The target was the bacterial ribosomal RNA large subunit methyltransferase E, with this sequence: MTRGRDPDHFTRKAKKQGHVARSIYKLEEIDKRWKLLKKGDRVLDLGCSPGSWMQYAVEKVGPSGRVLGIDLKPVQATFPAHAEARVGDIYALDKATIGDSYDVVLSDMAPSTMGDHTTDALRSAGLAEQAIAIADSFCKTNGAMVVKVLEGGEINNLVILMRAMFDKVERLRPEATRTRSTEIFLVGLGRKARKV

The starting binder was a 119-residue nanobody (VHH): QVQLVESGGGLVQAGGSLRLSCAASGSISNVLFQGWYRQAPGKQRELVATIVSRGDTDYADSVKGRFTISRDNAKNTVYLQMNSLKPEDTAVYYCRHVVFSGGRLEQYWGQGTQVTVSS

Modelled complex:
Amino acid sequence: MTRGRDPDHFTRKAKKQGHVARSIYKLEEIDKRWKLLKKGDRVLDLGCSPGSWMQYAVEKVGPSGRVLGIDLKPVQATFPAHAEARVGDIYALDKATIGDSYDVVLSDMAPSTMGDHTTDALRSAGLAEQAIAIADSFCKTNGAMVVKVLEGGEINNLVILMRAMFDKVERLRPEATRTRSTEIFLVGLGRKARKV
Amino acid sequence: QVQLVESGGGLVQAGGSLRLSCAASGSISNVLFQGWYRQAPGKQRELVATIVSRGDTDYADSVKGRFTISRDNAKNTVYLQMNSLKPEDTAVYYCRHVVFSGGRLEQYWGQGTQVTVSS
């Protein structure tokens, strides 16, 4: 909340370890590839703490847009009026409270690493699946989704779910990703309209 | 609470067909997605077919063109029509529903039904 007396949260200055700077650059690369974030967009950031992706999204959507981040942990950054980081359980979201017409849904959630790649990949796939399920309720027709996952045997299940929800599903390993990291991002483009 | 009951599994000759059913007890609302998973001995559980809240479907590459998922909302039942079955399709098949219930994301699994395809 009162992390510092510096109100300028839009600077590119990394306020936390190099990890925060890398996180921002990952989303920037993804966004530039497919132009996901546009002025006026409504953005939902699932698991938004510490707020890195929110900082990027707020700049891209501008004051005519909206960015809502949800995390169990508070975000100590200050945001402009069109953005809010709310403490909440992403698995218990209420449409009446936060709405359900988001242009872009973002998830950069990862498990606490245990050092065992197989276990970490399974936990990551579970988090990604939950984010995809949440996006089903909150991503509007023609909207987009970005979700982080660690490479593993479960990724095909996630791709099947996303292809059922989106016109196109892409995979990307950003240049900012550490060489030893197995993270990739799944990008859903063109949220399909209701068939019935 | 929702309970899922699978039926329709069994032994079938290669080239044959089976239709799996997954009936949900209790009222189901706010369905996000439903799917059929399978797990062969020593293998990971894989999603083979899904139908999402808006009605679209998708399939694992290994079953495309042979399997069809459908649902009957009036009966709260999801089906998997399996045609041109191969020995490689032998597995325990599990039904899964993911829903918003009482403002929370909930998931339910069936108990599994064995499908055995003989050569």
């Amino acid at each position: 909340m009162t992390r510092g007396r510096d109100p300028d949260h839009f600077t590119r200055k990394a306020k936390k370890q190099g990890h925060v700077a890398r996180s921002i650059y990952k989303l920037e690369e993804i966004d530039k590839r497919w132009k996901l974030l546009k002025k006026g967009d409504r953005v939902l950031d699932l698991g938004c703490s510490p707020g890195s992706w929110m900082q990027y999204a707020v700049e891209k959507v501008g004051p005519s847009g909206r960015v809502l981040g949800i995390d169990l942990k508070p975000v100590q950054a200050t945001f402009p009026a069109h953005a809010e980081a709310r403490v909440g359980d992403i698995y218990a979201l209420d449409k009446a409270t936060i709405g359900d017409s988001y242009d872009v849904v973002l998830s950069d959630m990862a498990p606490s690493t245990m050092g065992d790649h197989t276990t970490d990949a399974l936990r990551s796939a579970g988090l990604a699946e939950q984010a995809i399920a949440i996006a089903d309720s909150f991503c509007k027709t023609n909207g987009a989704m970005v979700v982080k996952v660690l490479e593993g045997g479960e990724i095909n299940n996630l791709v099947i779910l996303m292809r059922a929800m989106f016109d196109k599903v892409e995979r990307l390993r950003p240049e900012a990703t550490r060489t030893r990291s197995t993270e990739i991002f799944l990008v859903g483009l063109g949220r399909k309209a209701r068939k019935v | 609470q929702v309970q899922l009951v699978e039926s329709g599994g069994g032994l079938v000759q290669a080239g044959g067909s089976l239709r799996l059913s997954c009936a949900a007890s209790g009222s189901i609302s706010n369905v996000l997605f439903q799917g059929w998973y399978r797990q062969a001995p020593g293998k990971q559980r894989e999603l083979v077919a899904t139908i999402v809240s808006r009605g679209d479907t998708d399939y694992a590459d290994s079953v495309k063109g042979r399997f069809t998922i459908s649902r009957d909302n009036a009966k709260n039942t999801v089906y998997l029509q399996m045609n041109s079955l191969k020995p490689e399709d032998t597995a325990v098949y599990y039904c899964r529903h993911v829903v918003f219930s009482g403002g929370r994301l909930e998931q339910y699994w069936g108990q599994g039904t064995q499908v055995t395809v003989s050569s």

Residues are numbered sequentially along each chain, not by an antibody scheme. The site was a largely helical surface spanning target Glu129 to Phe138 and Glu154 to Met165, bordered by loops around Tyr91, Thr141 and Arg191 to Lys195. All three CDRs and part of the binder's framework contacted it. All structures and outcomes here were computed, and none was tested by experiment. Each mutant was made from, and compared with, the best design so far, called the incumbent.

The first mutant combined T50S in CDR2 with R96P and F100L in CDR3. Thr50 had rested against target Leu161, Arg96 had formed a salt bridge with target Glu129, and Phe100 had grazed target Leu93 and Ser137. Predicted binding deteriorated sharply. The binder adopted a different pose, in which Ser50 brushed target Lys73 and neither Pro96 nor Leu100 kept a stable contact. Proline removes the charge and constrains the backbone, which may have contributed, but the three effects could not be separated.

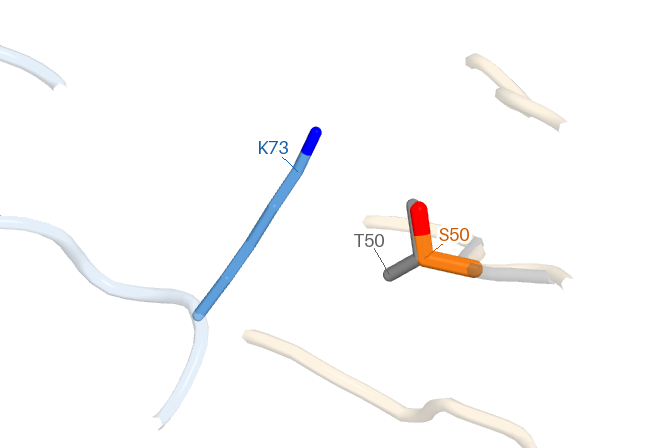
T50S near target Lys73, with the old binder superimposed on the new pose; close-ups show the old side chain in gray, the new in orange and target residues in blue. The close-ups each come from a single predicted structure, whose polar contacts are dashed; the description keeps to bonds found in a majority of the models.

S53Y replaced a CDR2 serine that hydrogen-bonded to target Asp136 and, through its backbone, to target Arg194. With this substitution, modelled binding suffered badly. The mutant could not be placed reliably on the target. A tyrosine ring probably did not fit where the short serine hydroxyl had reached Asp136.

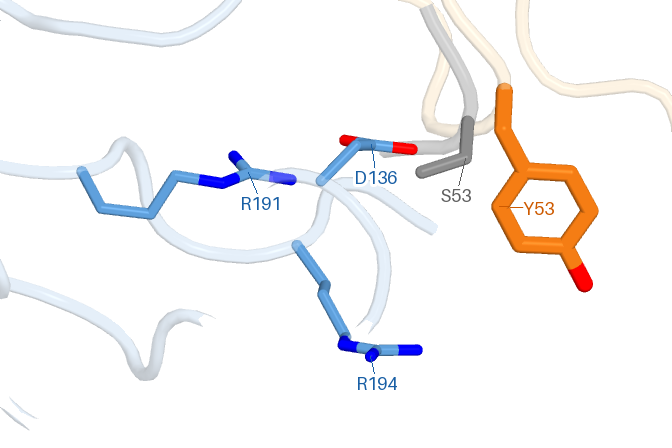
S53Y with target Asp136, Arg191 and Arg194.

R96Q changed only the CDR3 arginine that paired with target Glu129. Once it was introduced, the predicted interaction weakened greatly. No dependable binding pose emerged. Glutamine is polar but neutral, so the result suggested that the interface relied on a positive charge opposite Glu129.

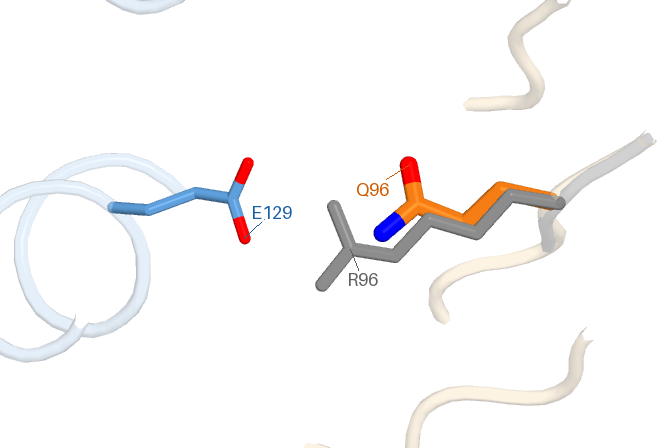
R96Q beside target Glu129, with the mutant overlaid on the earlier design's pose.

G103D put an acidic side chain on a CDR3 glycine that lightly touched target Tyr91, Ala92 and Leu93. The computed binding outlook was strongly negative. The complex again lacked a well-defined arrangement. Such light contacts did not explain the loss, although the loop may have needed the backbone freedom of glycine.

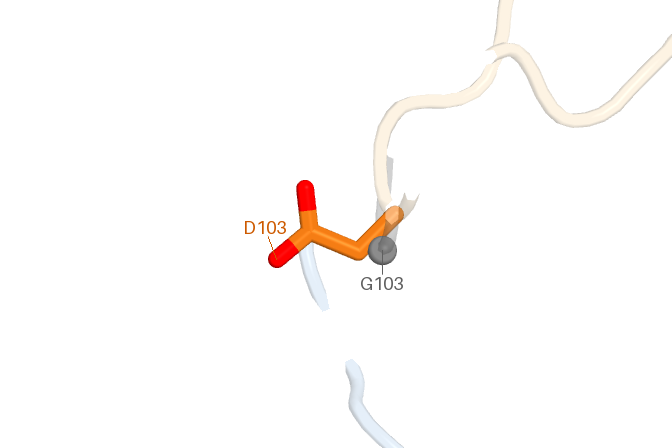
G103D, with no target residue close enough to be drawn.

Y59M replaced a CDR2 tyrosine whose backbone hydrogen-bonded to target Arg163. The mutant was predicted to hold the target less firmly. Met59 kept the backbone bond, so the contacts offered no explanation. The aromatic ring may have supported the binder's own structure.

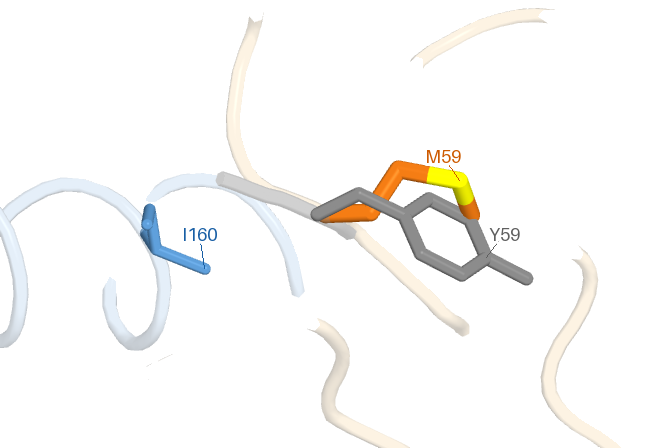
Y59M near target Ile160.

S53W placed tryptophan at the binder serine bonded to target Asp136 and Arg194. Predicted binding deteriorated severely. As with tyrosine, the model did not settle on a pose. The two results suggested that position 53 had little room for a large ring and benefited from the serine's bond to Asp136.

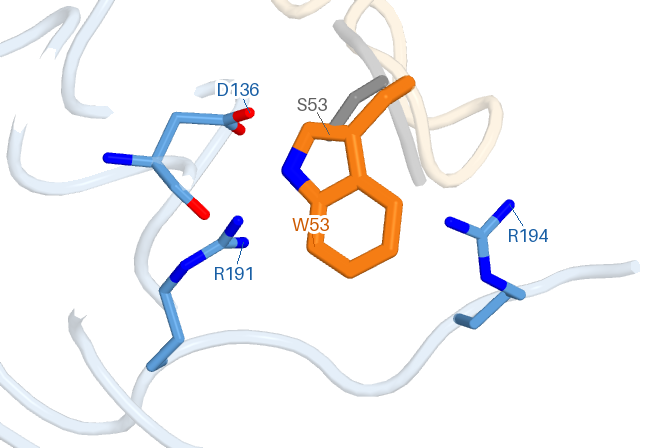
S53W with target Asp136, Arg191 and Arg194, shown with the mutant overlaid on the earlier design's pose.

The next mutant joined L32Y and F33Y in CDR1 with D58V in CDR2. Leu32 had lain against target Ala133, and Phe33 against Glu129, Ala133 and Leu161. Asp58 had contacted target Ile160, Arg163 and Ala164, forming a salt bridge with the arginine. Modelled binding suffered heavily. No trustworthy pose was obtained, and no single substitution could be blamed. Extra bulk against the helix at Ala133 and a branched side chain at position 58 were both possible causes.

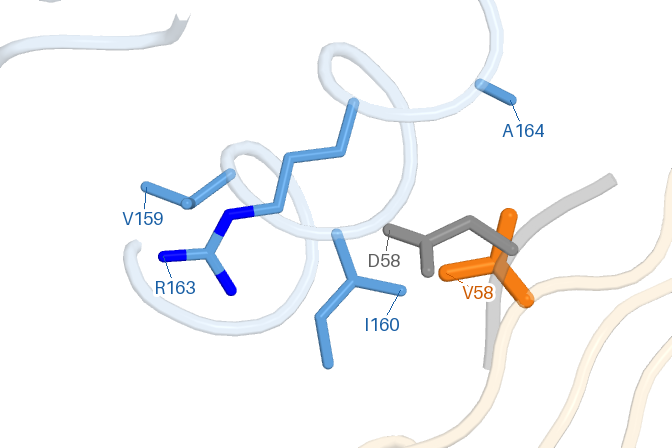
D58V with target Val159, Ile160, Arg163 and Ala164.

D58A shortened that same aspartate, removing the carboxylate that paired with target Arg163 beside Ile160 and Ala164. Once it was introduced, the predicted interaction strengthened, and this mutant became the incumbent. Ala58 retained contact with Ile160, Arg163 and Ala164 without the salt bridge, and binder Lys64 no longer sat close to the like-charged Arg163. A methyl group probably suited this largely nonpolar patch better than a carboxylate, which is costly to strip of water.

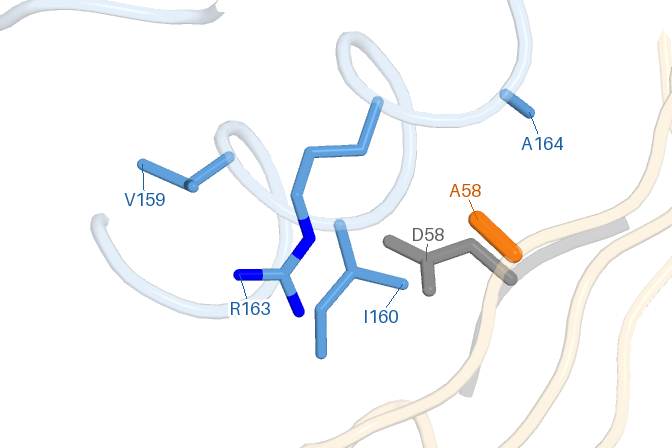
D58A with target Val159, Ile160, Arg163 and Ala164.

D56N neutralized a CDR2 aspartate that, in the new incumbent, lay against target Lys192 and Lys195. The computed binding outlook was positive, and the substitution was carried forward with D58A. Asn56 kept the contact with Lys192 but not with Lys195, which did not account for the gain. The aspartate's salt bridge to Lys195, present in the starting design, had already been absent from the D58A model, so its charge may have been contributing little.

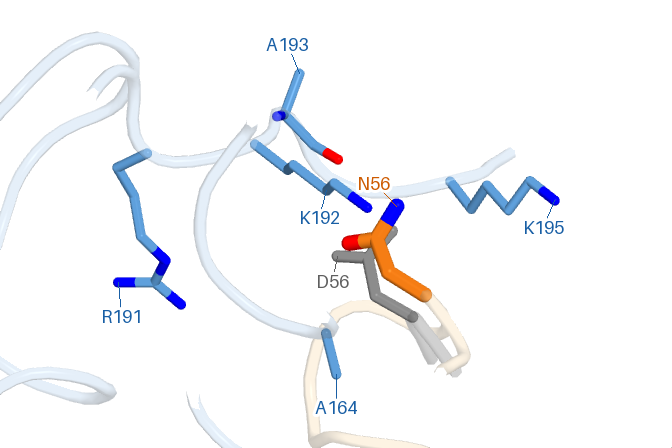
D56N with target Ala164, Arg191, Lys192, Ala193 and Lys195.

T57A trimmed a CDR2 threonine that made only glancing contact with target Ala164 and Lys192. The mutant was predicted to hold the target about as firmly as the incumbent, which was retained. Ala57 still grazed Ala164, and binder Thr50 picked up a contact with target Leu161. The side chain at position 57 appeared to matter little.

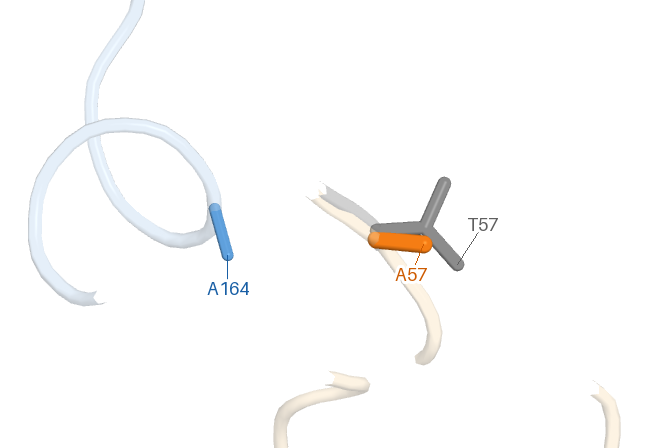
T57A near target Ala164.

F33Y, V52T and F100W were then combined, one in each CDR. Phe33 had contacted target Glu129, Ala133 and Leu161, Val52 had rested on target Ala164, and Phe100 had skimmed target Tyr91 and Leu93. Predicted binding remained comparable, and the incumbent stood. Tyr33 kept the ring contacts, added a hydrogen bond to Glu129 and reached target Met165. Thr52 touched Ala164 and Met165, Trp100 lay against Leu93, and binder Asn56 bonded to the backbone of target Ala193. These additions may have been offset by placing the threonine hydroxyl on a nonpolar surface. The result also showed that tyrosine could be accommodated at position 33.

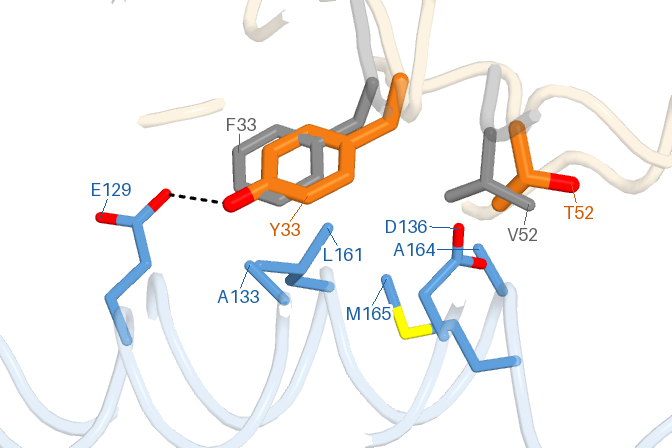
F33Y and V52T with target Glu129, Ala133, Asp136, Leu161, Ala164 and Met165.

A related mutant paired F33Y and F100W with R96K, leaving Val52 intact. Phe33 and Phe100 had the contacts just described, and Arg96 held the salt bridge to target Glu129. Modelled binding improved, and all three substitutions entered the incumbent. Lys96 preserved the salt bridge, while Tyr33 hydrogen-bonded to the same glutamate and stayed against Ala133 and Leu161. Trp100 now lay on target Ile134 and Ser137 and hydrogen-bonded to the serine. In the binder framework, Gln44 met target Gly153, the Arg45 backbone bonded to target Asn157, and Leu47 gained contact with Leu161, although CDR3 Leu105 left Ala133.

Lysine, unlike proline or glutamine, kept the positive charge at position 96, which probably explained why it was tolerated. The larger tryptophan ring may also have filled the space beside the helix better. Because this mutant differed from the preceding one at both positions 52 and 96, the gain could not be assigned to any one substitution.

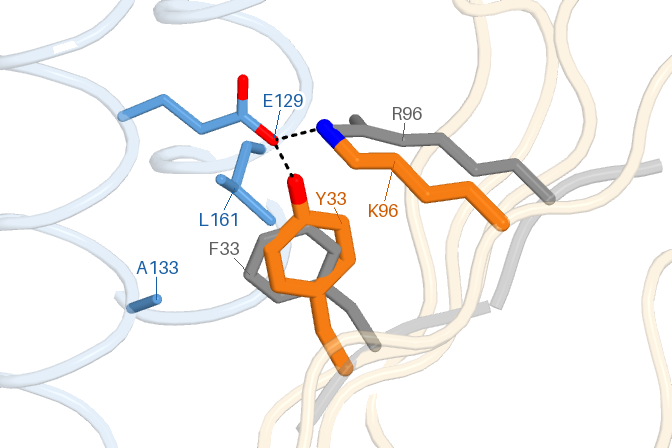
F33Y and R96K with target Glu129, Ala133 and Leu161.

Y59F removed the hydroxyl from a binder tyrosine that by now only brushed target Ile160 and Arg163. Once it was introduced, the predicted interaction persisted essentially unaltered, and the incumbent was kept. Phe59 still grazed Ile160, while binder Trp100 lost its packing against target Ser137. Together with Y59M, tested in an earlier background, this suggested that the ring mattered more than the hydroxyl.

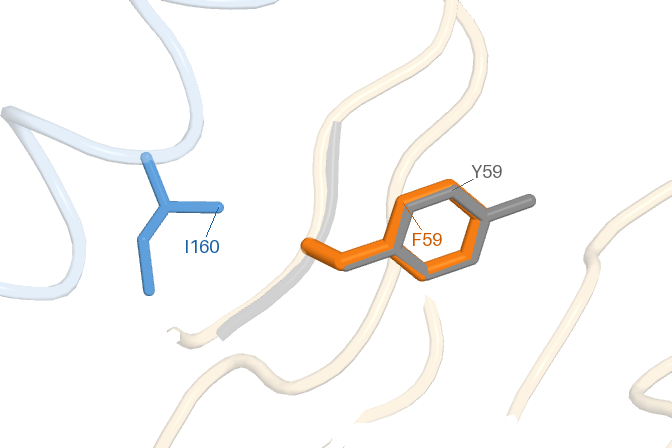
Y59F near target Ile160.

L32I exchanged the CDR1 leucine lying against target Ala133 and Asp136 for its isomer. The computed binding outlook was neutral, and the substitution was not adopted. Ile32 touched the same residues. Binder Tyr33 lost contact with Ala133, and binder Arg54 and Asn56 lost hydrogen bonds to the backbone of target Cys139 and Ala193, respectively, without evident cost. Either aliphatic side chain appeared to cover this surface adequately.

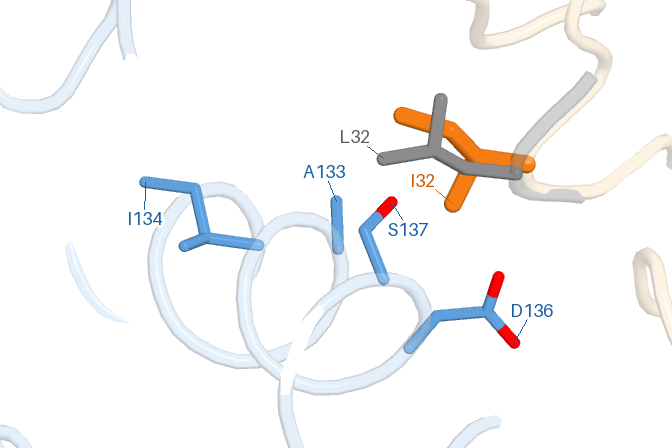
L32I with target Ala133, Ile134, Asp136 and Ser137.

G55W added a large ring to a CDR2 glycine that made slight contact with target Lys195. The mutant was predicted to hold the target less firmly than the incumbent. Trp55 lay against Lys195 and hydrogen-bonded to its backbone, and binder Leu105 regained contact with target Ala133. However, binder Ser53 traded its backbone hydrogen bond to target Arg194 for simple packing, and binder Arg54 lost its bonds to target Thr141 and the Cys139 backbone. Replacing glycine probably distorted the CDR2 turn, costing more than the new contacts supplied.

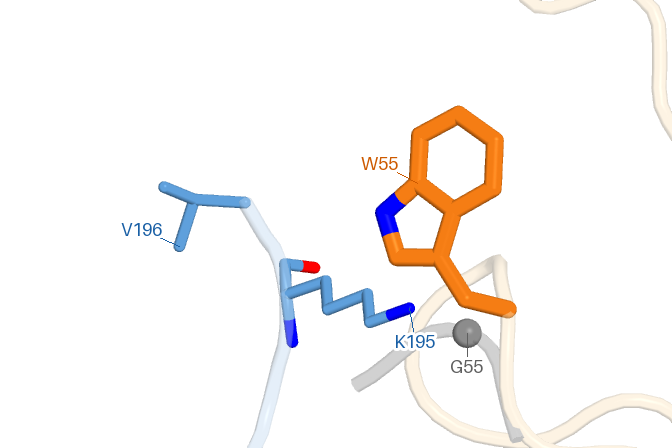
G55W with target Lys195 and Val196.

The best design overall therefore carried F33Y, D56N, D58A, R96K and F100W. It was predicted to bind far better than the starting nanobody, and its interface was modelled with confidence.

Its sequence was: QVQLVESGGGLVQAGGSLRLSCAASGSISNVLYQGWYRQAPGKQRELVATIVSRGNTAYADSVKGRFTISRDNAKNTVYLQMNSLKPEDTAVYYCKHVVWSGGRLEQYWGQGTQVTVSS

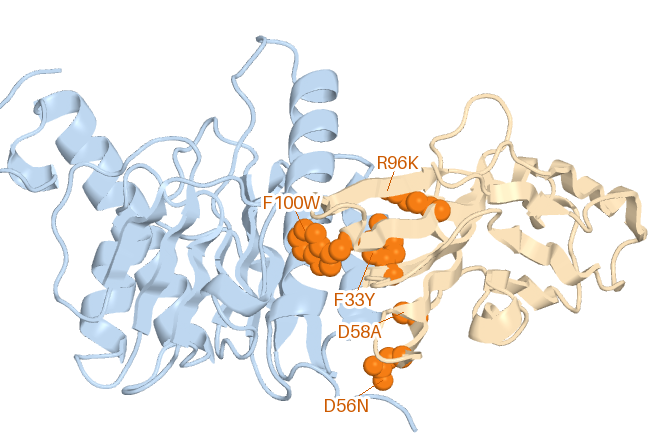
The final complex, with the target in pale blue, the binder in pale orange and the side chains that differ from the start as orange spheres.

Overall, the predictions favored a positive charge, lysine or arginine, at binder position 96 opposite target Glu129, and a small hydrogen-bonding serine at position 53 facing target Asp136. Along the target helices, they favored leucine or isoleucine at 32 against Ala133, alanine at 58 against Ile160 and Ala164, and, in combination with Lys96, tyrosine at 33 beside Glu129 and tryptophan at 100 on Ile134 and Ser137. Neutral asparagine was preferred to aspartate at 56 and an aromatic ring to methionine at 59, while 57 accepted threonine or alanine. Binder Leu47, Arg54, Arg104 and Leu105 also contacted the target, at Leu161, Thr141, Asp89 and Tyr91 respectively, but were never varied. The changes to avoid, according to the models, were loss of the charge at 96, large rings at 53, and replacement of Gly55 by a bulky residue or Gly103 by an acidic one.